The target was a peptidase C1A papain C-terminal domain-containing protein from Prunus, possibly a single domain of it: MAASQTVSINGYKDVPKNDENAMLQAVANQPISVAIDASGSTFQFYSSGVFTGTCGINLDHGVTAVGYGTSSDWTKYWLVKNSWGTGWGESGYVQRGIPAKEGLCGIAMEASYPTK

The starting binder was a nanobody of 125 residues: QVQLVESGGGSVQAGGSLRLSCVASGDISIIDMMGWFRQAPGKEREGVAALDRGGVPVYYADSVKGRFTVSLDNAKNTVYLQMNSLKPEDTALYYCAANYYRPLGGGYLKLEYYWGQGTQVTVSA

Structure prediction before any mutation:
Amino acid sequence: MAASQTVSINGYKDVPKNDENAMLQAVANQPISVAIDASGSTFQFYSSGVFTGTCGINLDHGVTAVGYGTSSDWTKYWLVKNSWGTGWGESGYVQRGIPAKEGLCGIAMEASYPTK
Amino acid sequence: QVQLVESGGGSVQAGGSLRLSCVASGDISIIDMMGWFRQAPGKEREGVAALDRGGVPVYYADSVKGRFTVSLDNAKNTVYLQMNSLKPEDTALYYCAANYYRPLGGGYLKLEYYWGQGTQVTVSA
């Protein structure tokens, strides 16, 4: 028997603003859309490892958070996929769990995901 | 300032167990994560296991998963590493470590570490 299923996306749900714990819960279930401040020179020249450099919170670029982890030096990170087509390659690592509620580069400020 | 004092190292045959202890003192309220690193001869120091501020394990090296358990006795400010099923490859100087965020000004932060003196673990074949 062949059964067909239609999957539709009904909209988007916002992750609570400035709450990296809520982001952890959301990322565990699906990729989430986030915005970051990508305007700083430190960020624009990032090429490897976990980004822990300076950046602001003036959001200007969208990326996808697809995972999270902790590196062997105990740096907590988000695994992000970018859409720039620039020096990041397919993915990068942005430090997670800093004291600032907005997260590094404002990553926790405007997180959302599609709903079914 | 934070002081970290390790104990419990020693020699054991492969398959044996050891329990390391690390007593933390000083300004421990600033600590973000605590746990263990190790350094084998000729190798770089590597993270072994870590706890967050709430005493929840948040990191284990792949080589120790299922064999080592990190835990916290909050009343004694003591972090433990229970090491079971020890292998010769686990031979190393084991360091207790704690990290914290140091303000740099302008809202920027740098992750910094306090280190213990280290306690030797030797596992014979």
């Amino acid at each position: 028997m062949a059964a067909s299923q239609t999957v539709s996306i009904n909209g988007y749900k916002d992750v609570p603003k400035n709450d990296e714990n809520a982001m952890l819960q959301a990322v565990a279930n699906q990729p989430i859309s986030v915005a970051i401040d990508a305007s700083g020179s430190t960020f624009q020249f990032y090429s490897s490892g976990v980004f822990t450099g300076t950046c602001g919170i003036n959001l200007d670029h969208g990326v996808t958070a697809v995972g999270y982890g902790t590196s062997s030096d105990w740096t907590k990170y988000w695994l992000v996929k970018n859409s720039w087509g620039t020096g990041w390659g397919e993915s990068g690592y942005v430090q997670r769990g800093i004291p600032a509620k907005e997260g590094l580069c404002g990553i926790a400020m405007e997180a959302s995901y599609p709903t079914k | 300032q934070v002081q970290l004092v390790e104990s419990g190292g020693g020699s054991v045959q492969a398959g044996g167990s050891l329990r390391l202890s690390c007593v933390a003192s000083g300004d421990i309220s600033i600590i973000d994560m605590m746990g263990w690193f190790r350094q084998a001869p000729g190798k770089e120091r590597e993270g072994v296991a870590a706890l967050d501020r709430g005493g929840v394990p948040v990191y284990y090296a792949d080589s120790v998963k299922g064999r080592f358990t990190v835990s916290l006795d909050n009343a004694k400010n003591t972090v433990y590493l229970q090491m079971n099923s020890l292998k010769p490859e686990d031979t190393a100087l084991y360091y207790c470590a704690a990290n914290y965020y140091r303000p740099l000004g302008g809202g920027y932060l740098k992750l910094e570490y306090y280190w213990g003196q280290g306690t030797q673990v030797t596992v014979s074949a």

Residues are numbered sequentially along each chain, not by an antibody scheme. The site comprised the target's stretch from T70 to K76, together with Q95 and loops carrying T52 to C55, G97 to A100, and L104. All structures were computed, and each change in binding reflects how a model judged the predicted interface, with nothing measured.

The first candidate carried D32→Q in CDR1, where the aspartate formed a salt bridge with the target's K76. It was expected to be a weaker binder than the starting design, and could not be placed reliably on the target. Glutamine is polar but neutral, so the lysine probably needed a charged partner.

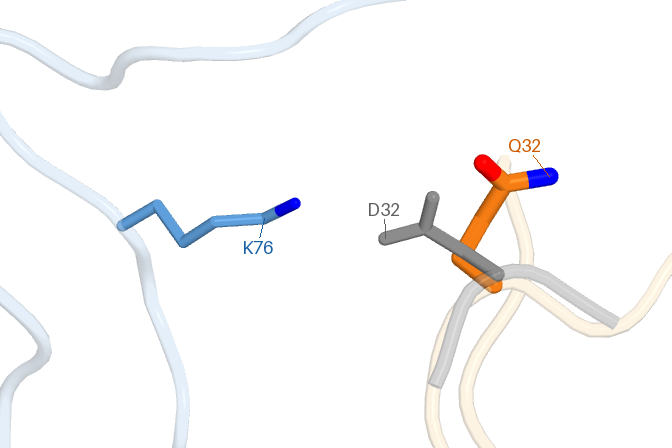
D32→Q is shown beside the target's K76, with the old side chain gray, the new one orange and target residues blue. Here and below, any dashes link polar atoms that lie close in one sampled model; a bond that most other predictions lack is treated as absent in the text.

M34→E and G35→L altered neighbouring CDR1 residues that only grazed the target's W74. Far weaker binding was predicted, with no dependable pose. These positions usually lie against or within a nanobody's core, where either a charge or added bulk could be disruptive.

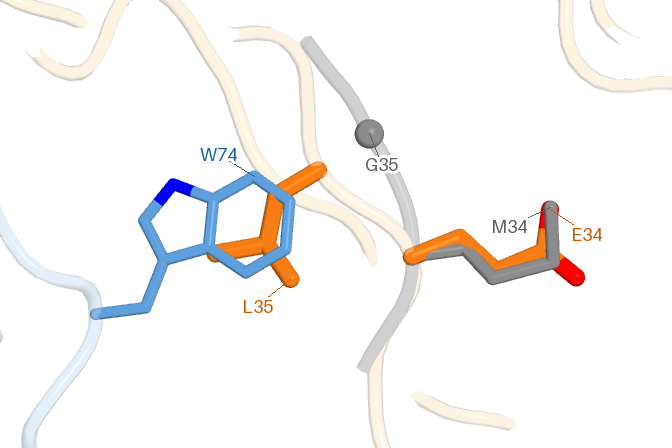
M34→E and G35→L appear near the target's W74, with the variant laid onto the earlier design's pose.

In CDR3, Y113→I replaced a residue that hydrogen-bonded to the backbone of the target's D73. This candidate was expected to be a much weaker binder, and its position on the target was uncertain. Isoleucine has neither a ring nor a polar group, and probably could not sustain that interaction.

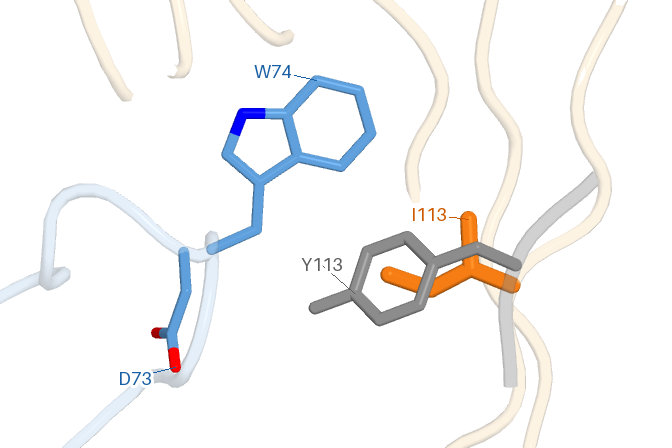
Y113→I is drawn with the target's D73 and W74.

Y101→S and L111→I came together in CDR3. The tyrosine rested on the target's I98 and P99, while the leucine brushed its W74 and Q95. The prediction was for much weaker binding, without a credible arrangement of the complex. Serine gave up a broad nonpolar face and isoleucine moved a branch nearer the backbone; either might have been responsible.

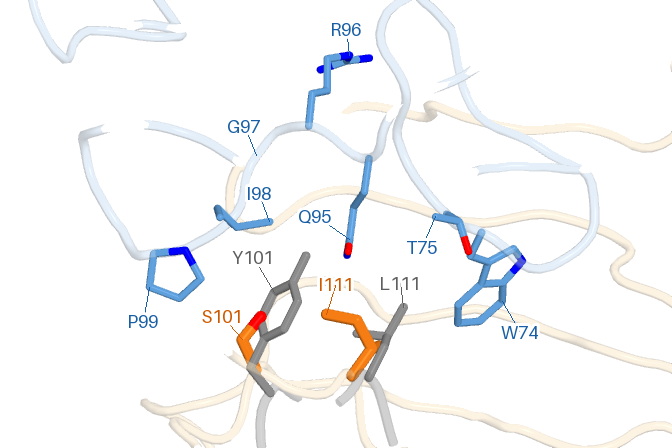
Y101→S and L111→I are shown with target residues including W74, Q95, I98 and P99.

Another candidate changed the same two residues, with their same contacts, through Y101→F and L111→M. It was expected to be a stronger binder and became the current lead. F101 stayed against the target's I98 and P99, and M111 settled onto its W74 and T75. The binder's N99 also gained contact with the target's W74, and its Y108 with G53, while its Y59 left W74. Flexible methionine may have fitted the tryptophan better while phenylalanine preserved the ring, but their contributions were not separated.

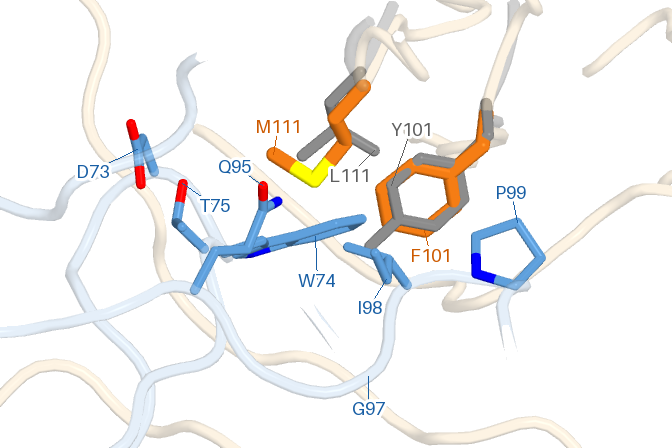
Y101→F and L111→M appear with target residues including W74, T75, I98 and P99.

A98→E put a charge on a CDR3 residue at the fringe of the target's W74. Predicted binding was essentially unchanged, and the current lead kept its alanine. Glutamate made equally little contact, suggesting that this side chain contributed little to recognition.

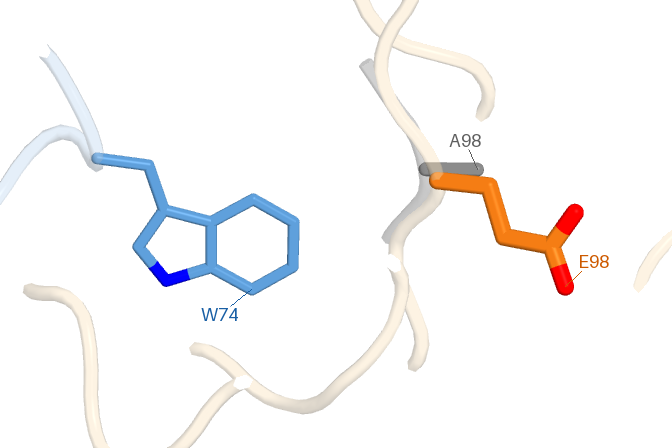
A98→E is drawn near the target's W74.

F101→V shortened the side chain lying on the target's I98 and P99. A far weaker binder was expected, and no trustworthy pose emerged. Since valine is also hydrophobic, the position seemed to need the reach or flat face of a ring.

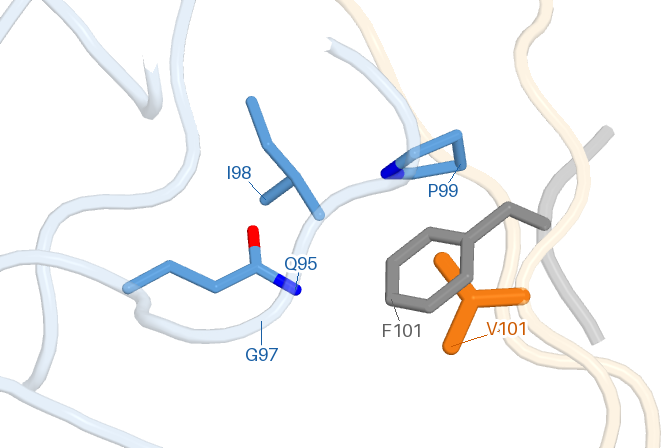
F101→V is shown beside the target's Q95, G97, I98 and P99.

N99→Y enlarged a CDR3 residue that lay against the target's W74. Expected binding fell sharply, and the model could not settle on a complex. The space that accommodated asparagine was perhaps too tight for tyrosine.

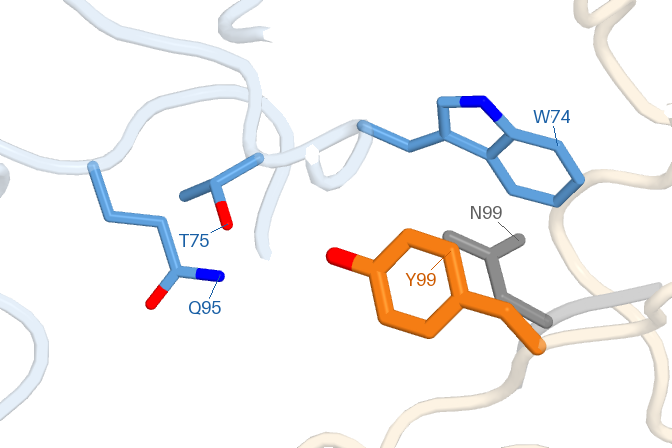
N99→Y appears with the target's W74, T75 and Q95.

A97→G removed a methyl group from a residue touching the target's W74, and F101→Y restored the hydroxyl to the ring on its I98 and P99. The pair was expected to make a weaker binder. Y101 retained those partners, but G97 scarcely reached the tryptophan. The binder's M111 also lost the target's W74, and its Y108 lost G53. Looser packing around the tryptophan was a plausible cause, though the hydroxyl may have contributed.

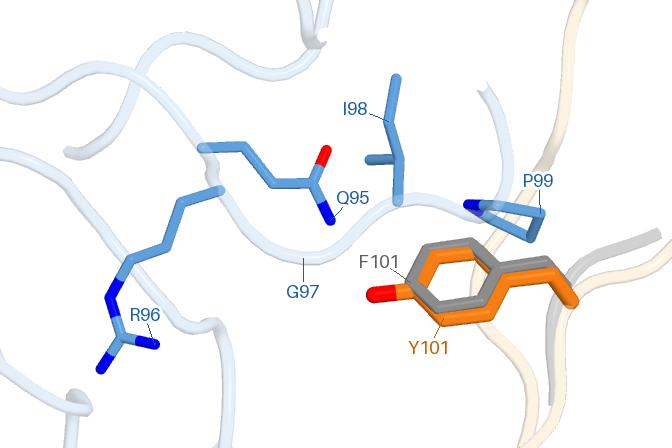
F101→Y is drawn with target residues including G97, I98 and P99.

L109→Y changed a CDR3 residue resting on the target's P99. Stronger binding was predicted, and this candidate took over as the current lead. Y109 remained on the proline, while the neighbouring Y108 shifted from the target's G53 to its C55. Aromatic faces pair well with proline rings, which may explain the gain from this single edit.

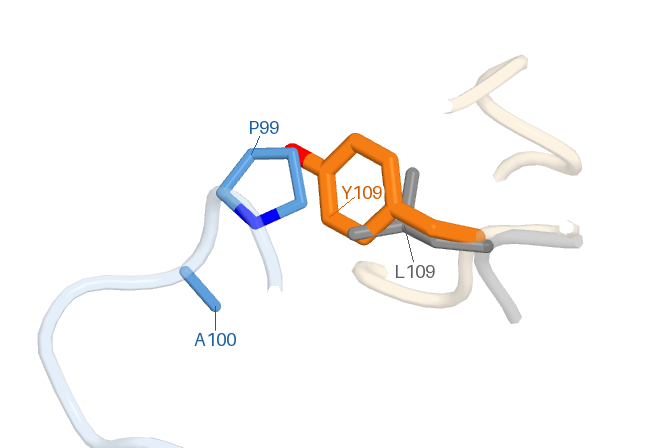
L109→Y is shown beside the target's P99 and A100.

M34→F and M111→Y introduced rings where one methionine skimmed the target's W74 and the other packed against its W74 and T75. The result was expected to be a weaker binder. F34 stayed marginal, and Y111 made only glancing contact with the target's W74, T75, K76 and Q95. The binder's N99 lost the tryptophan, although its Y109 gained the target's I98. A rigid ring at 111 may have fitted less closely than methionine, but F34 could have shared the blame.

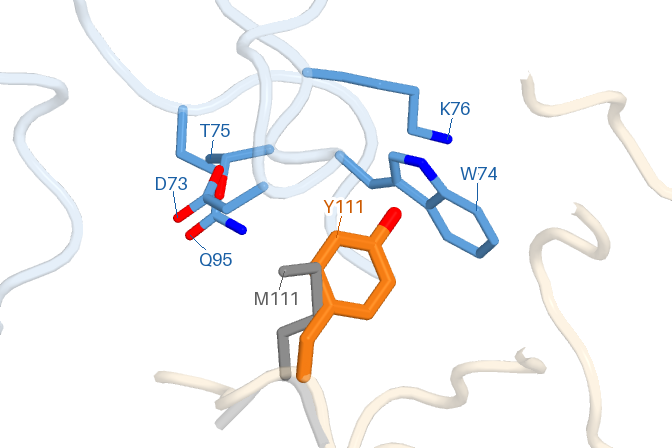
M111→Y appears with target residues including W74, T75, K76 and Q95.

N99→F returned to the asparagine against the target's W74. This candidate was expected to bind far more weakly and had no reliable placement. With tyrosine and phenylalanine faring alike, ring bulk or loss of the amide was a likelier cause than tyrosine's hydroxyl.

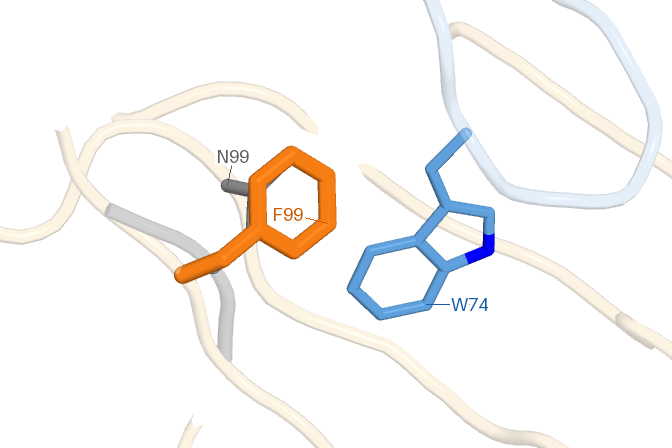
N99→F is drawn near the target's W74, with the variant laid onto the earlier design's pose.

F101→Y was next paired with Y113→H. In the current lead, F101 covered the target's G97, I98 and P99, and Y113 hydrogen-bonded to the backbone of its D73. A weaker binder was expected. H113 preserved that bond and added contact with the target's W74, whereas Y101 no longer packed against G97. The binder's M111 lost the target's T75, and its Y109 gained A100. Histidine seemed able to supply what isoleucine could not, but neither edit could be singled out for the decline.

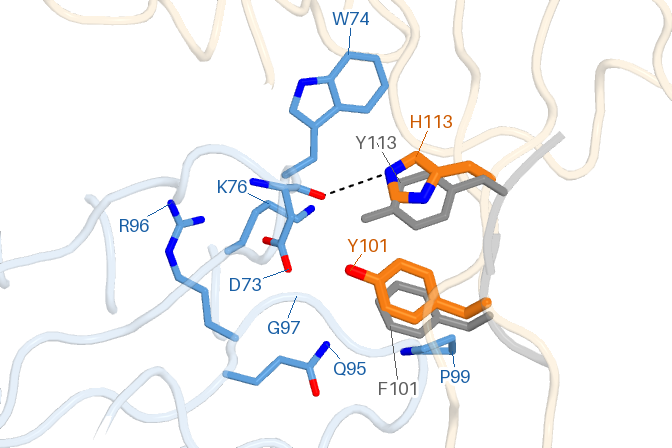
F101→Y and Y113→H are shown with target residues including D73, W74, G97 and P99.

M33→L changed a CDR1 residue lying on the target's W74 and K76, and Y108→N changed one on its T54 and C55. Together they were expected to give a stronger binder, and both passed into the current lead. L33 kept methionine's partners, while N108 stayed on the target's T54 and formed a hydrogen bond to the backbone of C55. The binder's Y109 gained the target's I98, though a backbone hydrogen bond between the binder's G47 and the target's S72 disappeared. A compact amide may have suited the loop's available backbone, but leucine could also have helped.

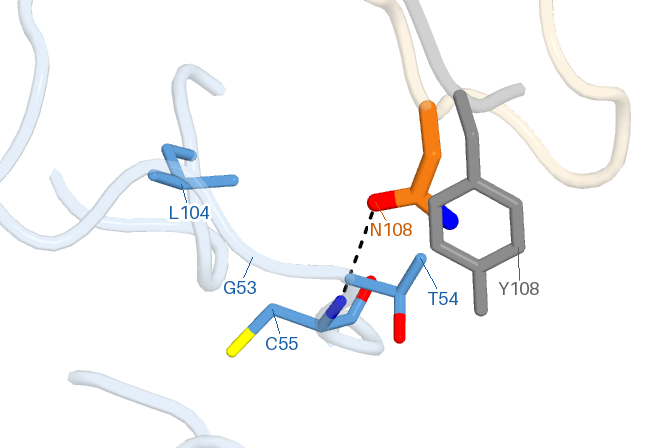
Y108→N appears with the target's G53, T54, C55 and L104.

G35→L, at the edge of the target's W74, was combined with V58→N in CDR2, where valine's backbone hydrogen-bonded to the target's T70. Predicted binding was much weaker, and the pose was left in doubt. Asparagine could in principle keep a backbone bond, and both candidates with L35 fared badly, so crowding at 35 was a reasonable but unproven explanation.

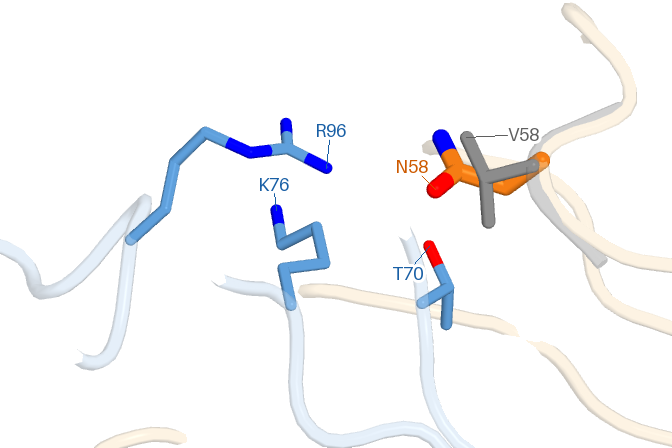
V58→N is drawn with the target's T70, K76 and R96, with the variant laid onto the earlier design's pose.

N108→Y and Y109→L restored two starting residues. N108 touched the target's T54 and bonded to its C55 backbone, while Y109 spanned its I98, P99 and A100. This candidate was expected to be a weaker binder. Y108 kept only the target's T54 and L109 only its P99, and the binder's F101 lost the target's G97. The loss agreed with the earlier advantage of tyrosine at 109, and the missing hydrogen bond may have added to it.

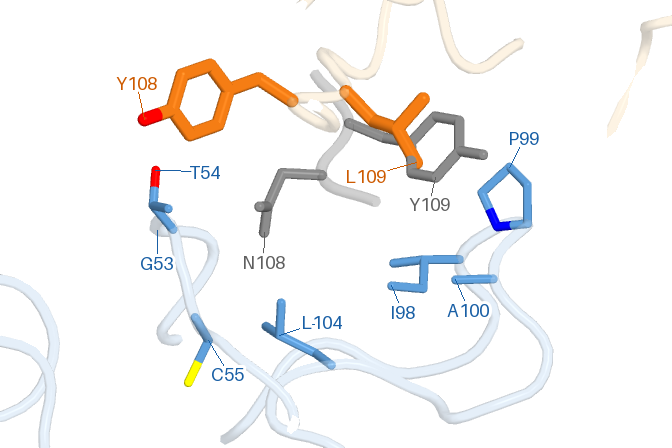
N108→Y and Y109→L are shown with target residues including T54, C55, I98, P99 and A100.

The best design overall carried M33→L, Y101→F, Y108→N, L109→Y and L111→M. It was expected to be a much stronger binder than the start, although its predicted interface was only moderately certain. Its sequence was: QVQLVESGGGSVQAGGSLRLSCVASGDISIIDLMGWFRQAPGKEREGVAALDRGGVPVYYADSVKGRFTVSLDNAKNTVYLQMNSLKPEDTALYYCAANYFRPLGGGNYKMEYYWGQGTQVTVSA

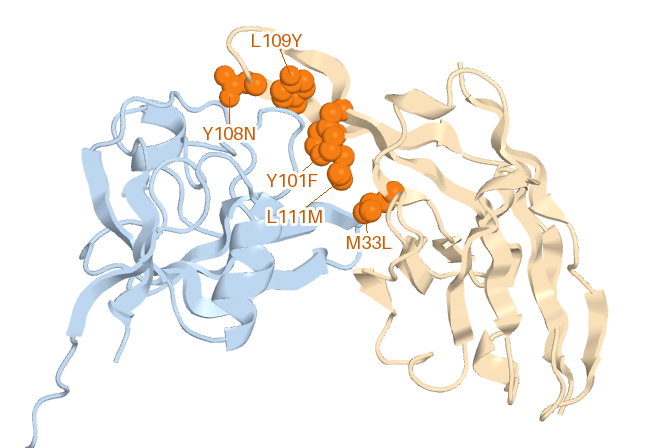
The whole final complex has the target in pale blue, the binder in pale orange and the side chains that differ from the start as orange spheres.

The predictions favored a close, largely nonpolar enclosure of the target's W74, built from the binder's L33, F37, A50, A97, N99 and M111. On the target's G97 to A100 loop they favored aromatic rings, with phenylalanine at binder position 101 and tyrosine at 109. Polar contacts completed the site: an acid at binder position 32 for the target's K76, a hydrogen-bonding ring at 113 for the D73 backbone, and probably a small amide at 108 for the C55 backbone. In CDR2, the binder's V58 and Y59 held the target's T70 to S72.

The predictions argued most clearly against neutralizing the binder's D32, putting a ring at 99, or replacing the ring at 101 or 113 with a branched aliphatic side chain. Bulk at 35, glycine at 97 and tyrosine at 111 were also disfavored, though each was tested only alongside another edit.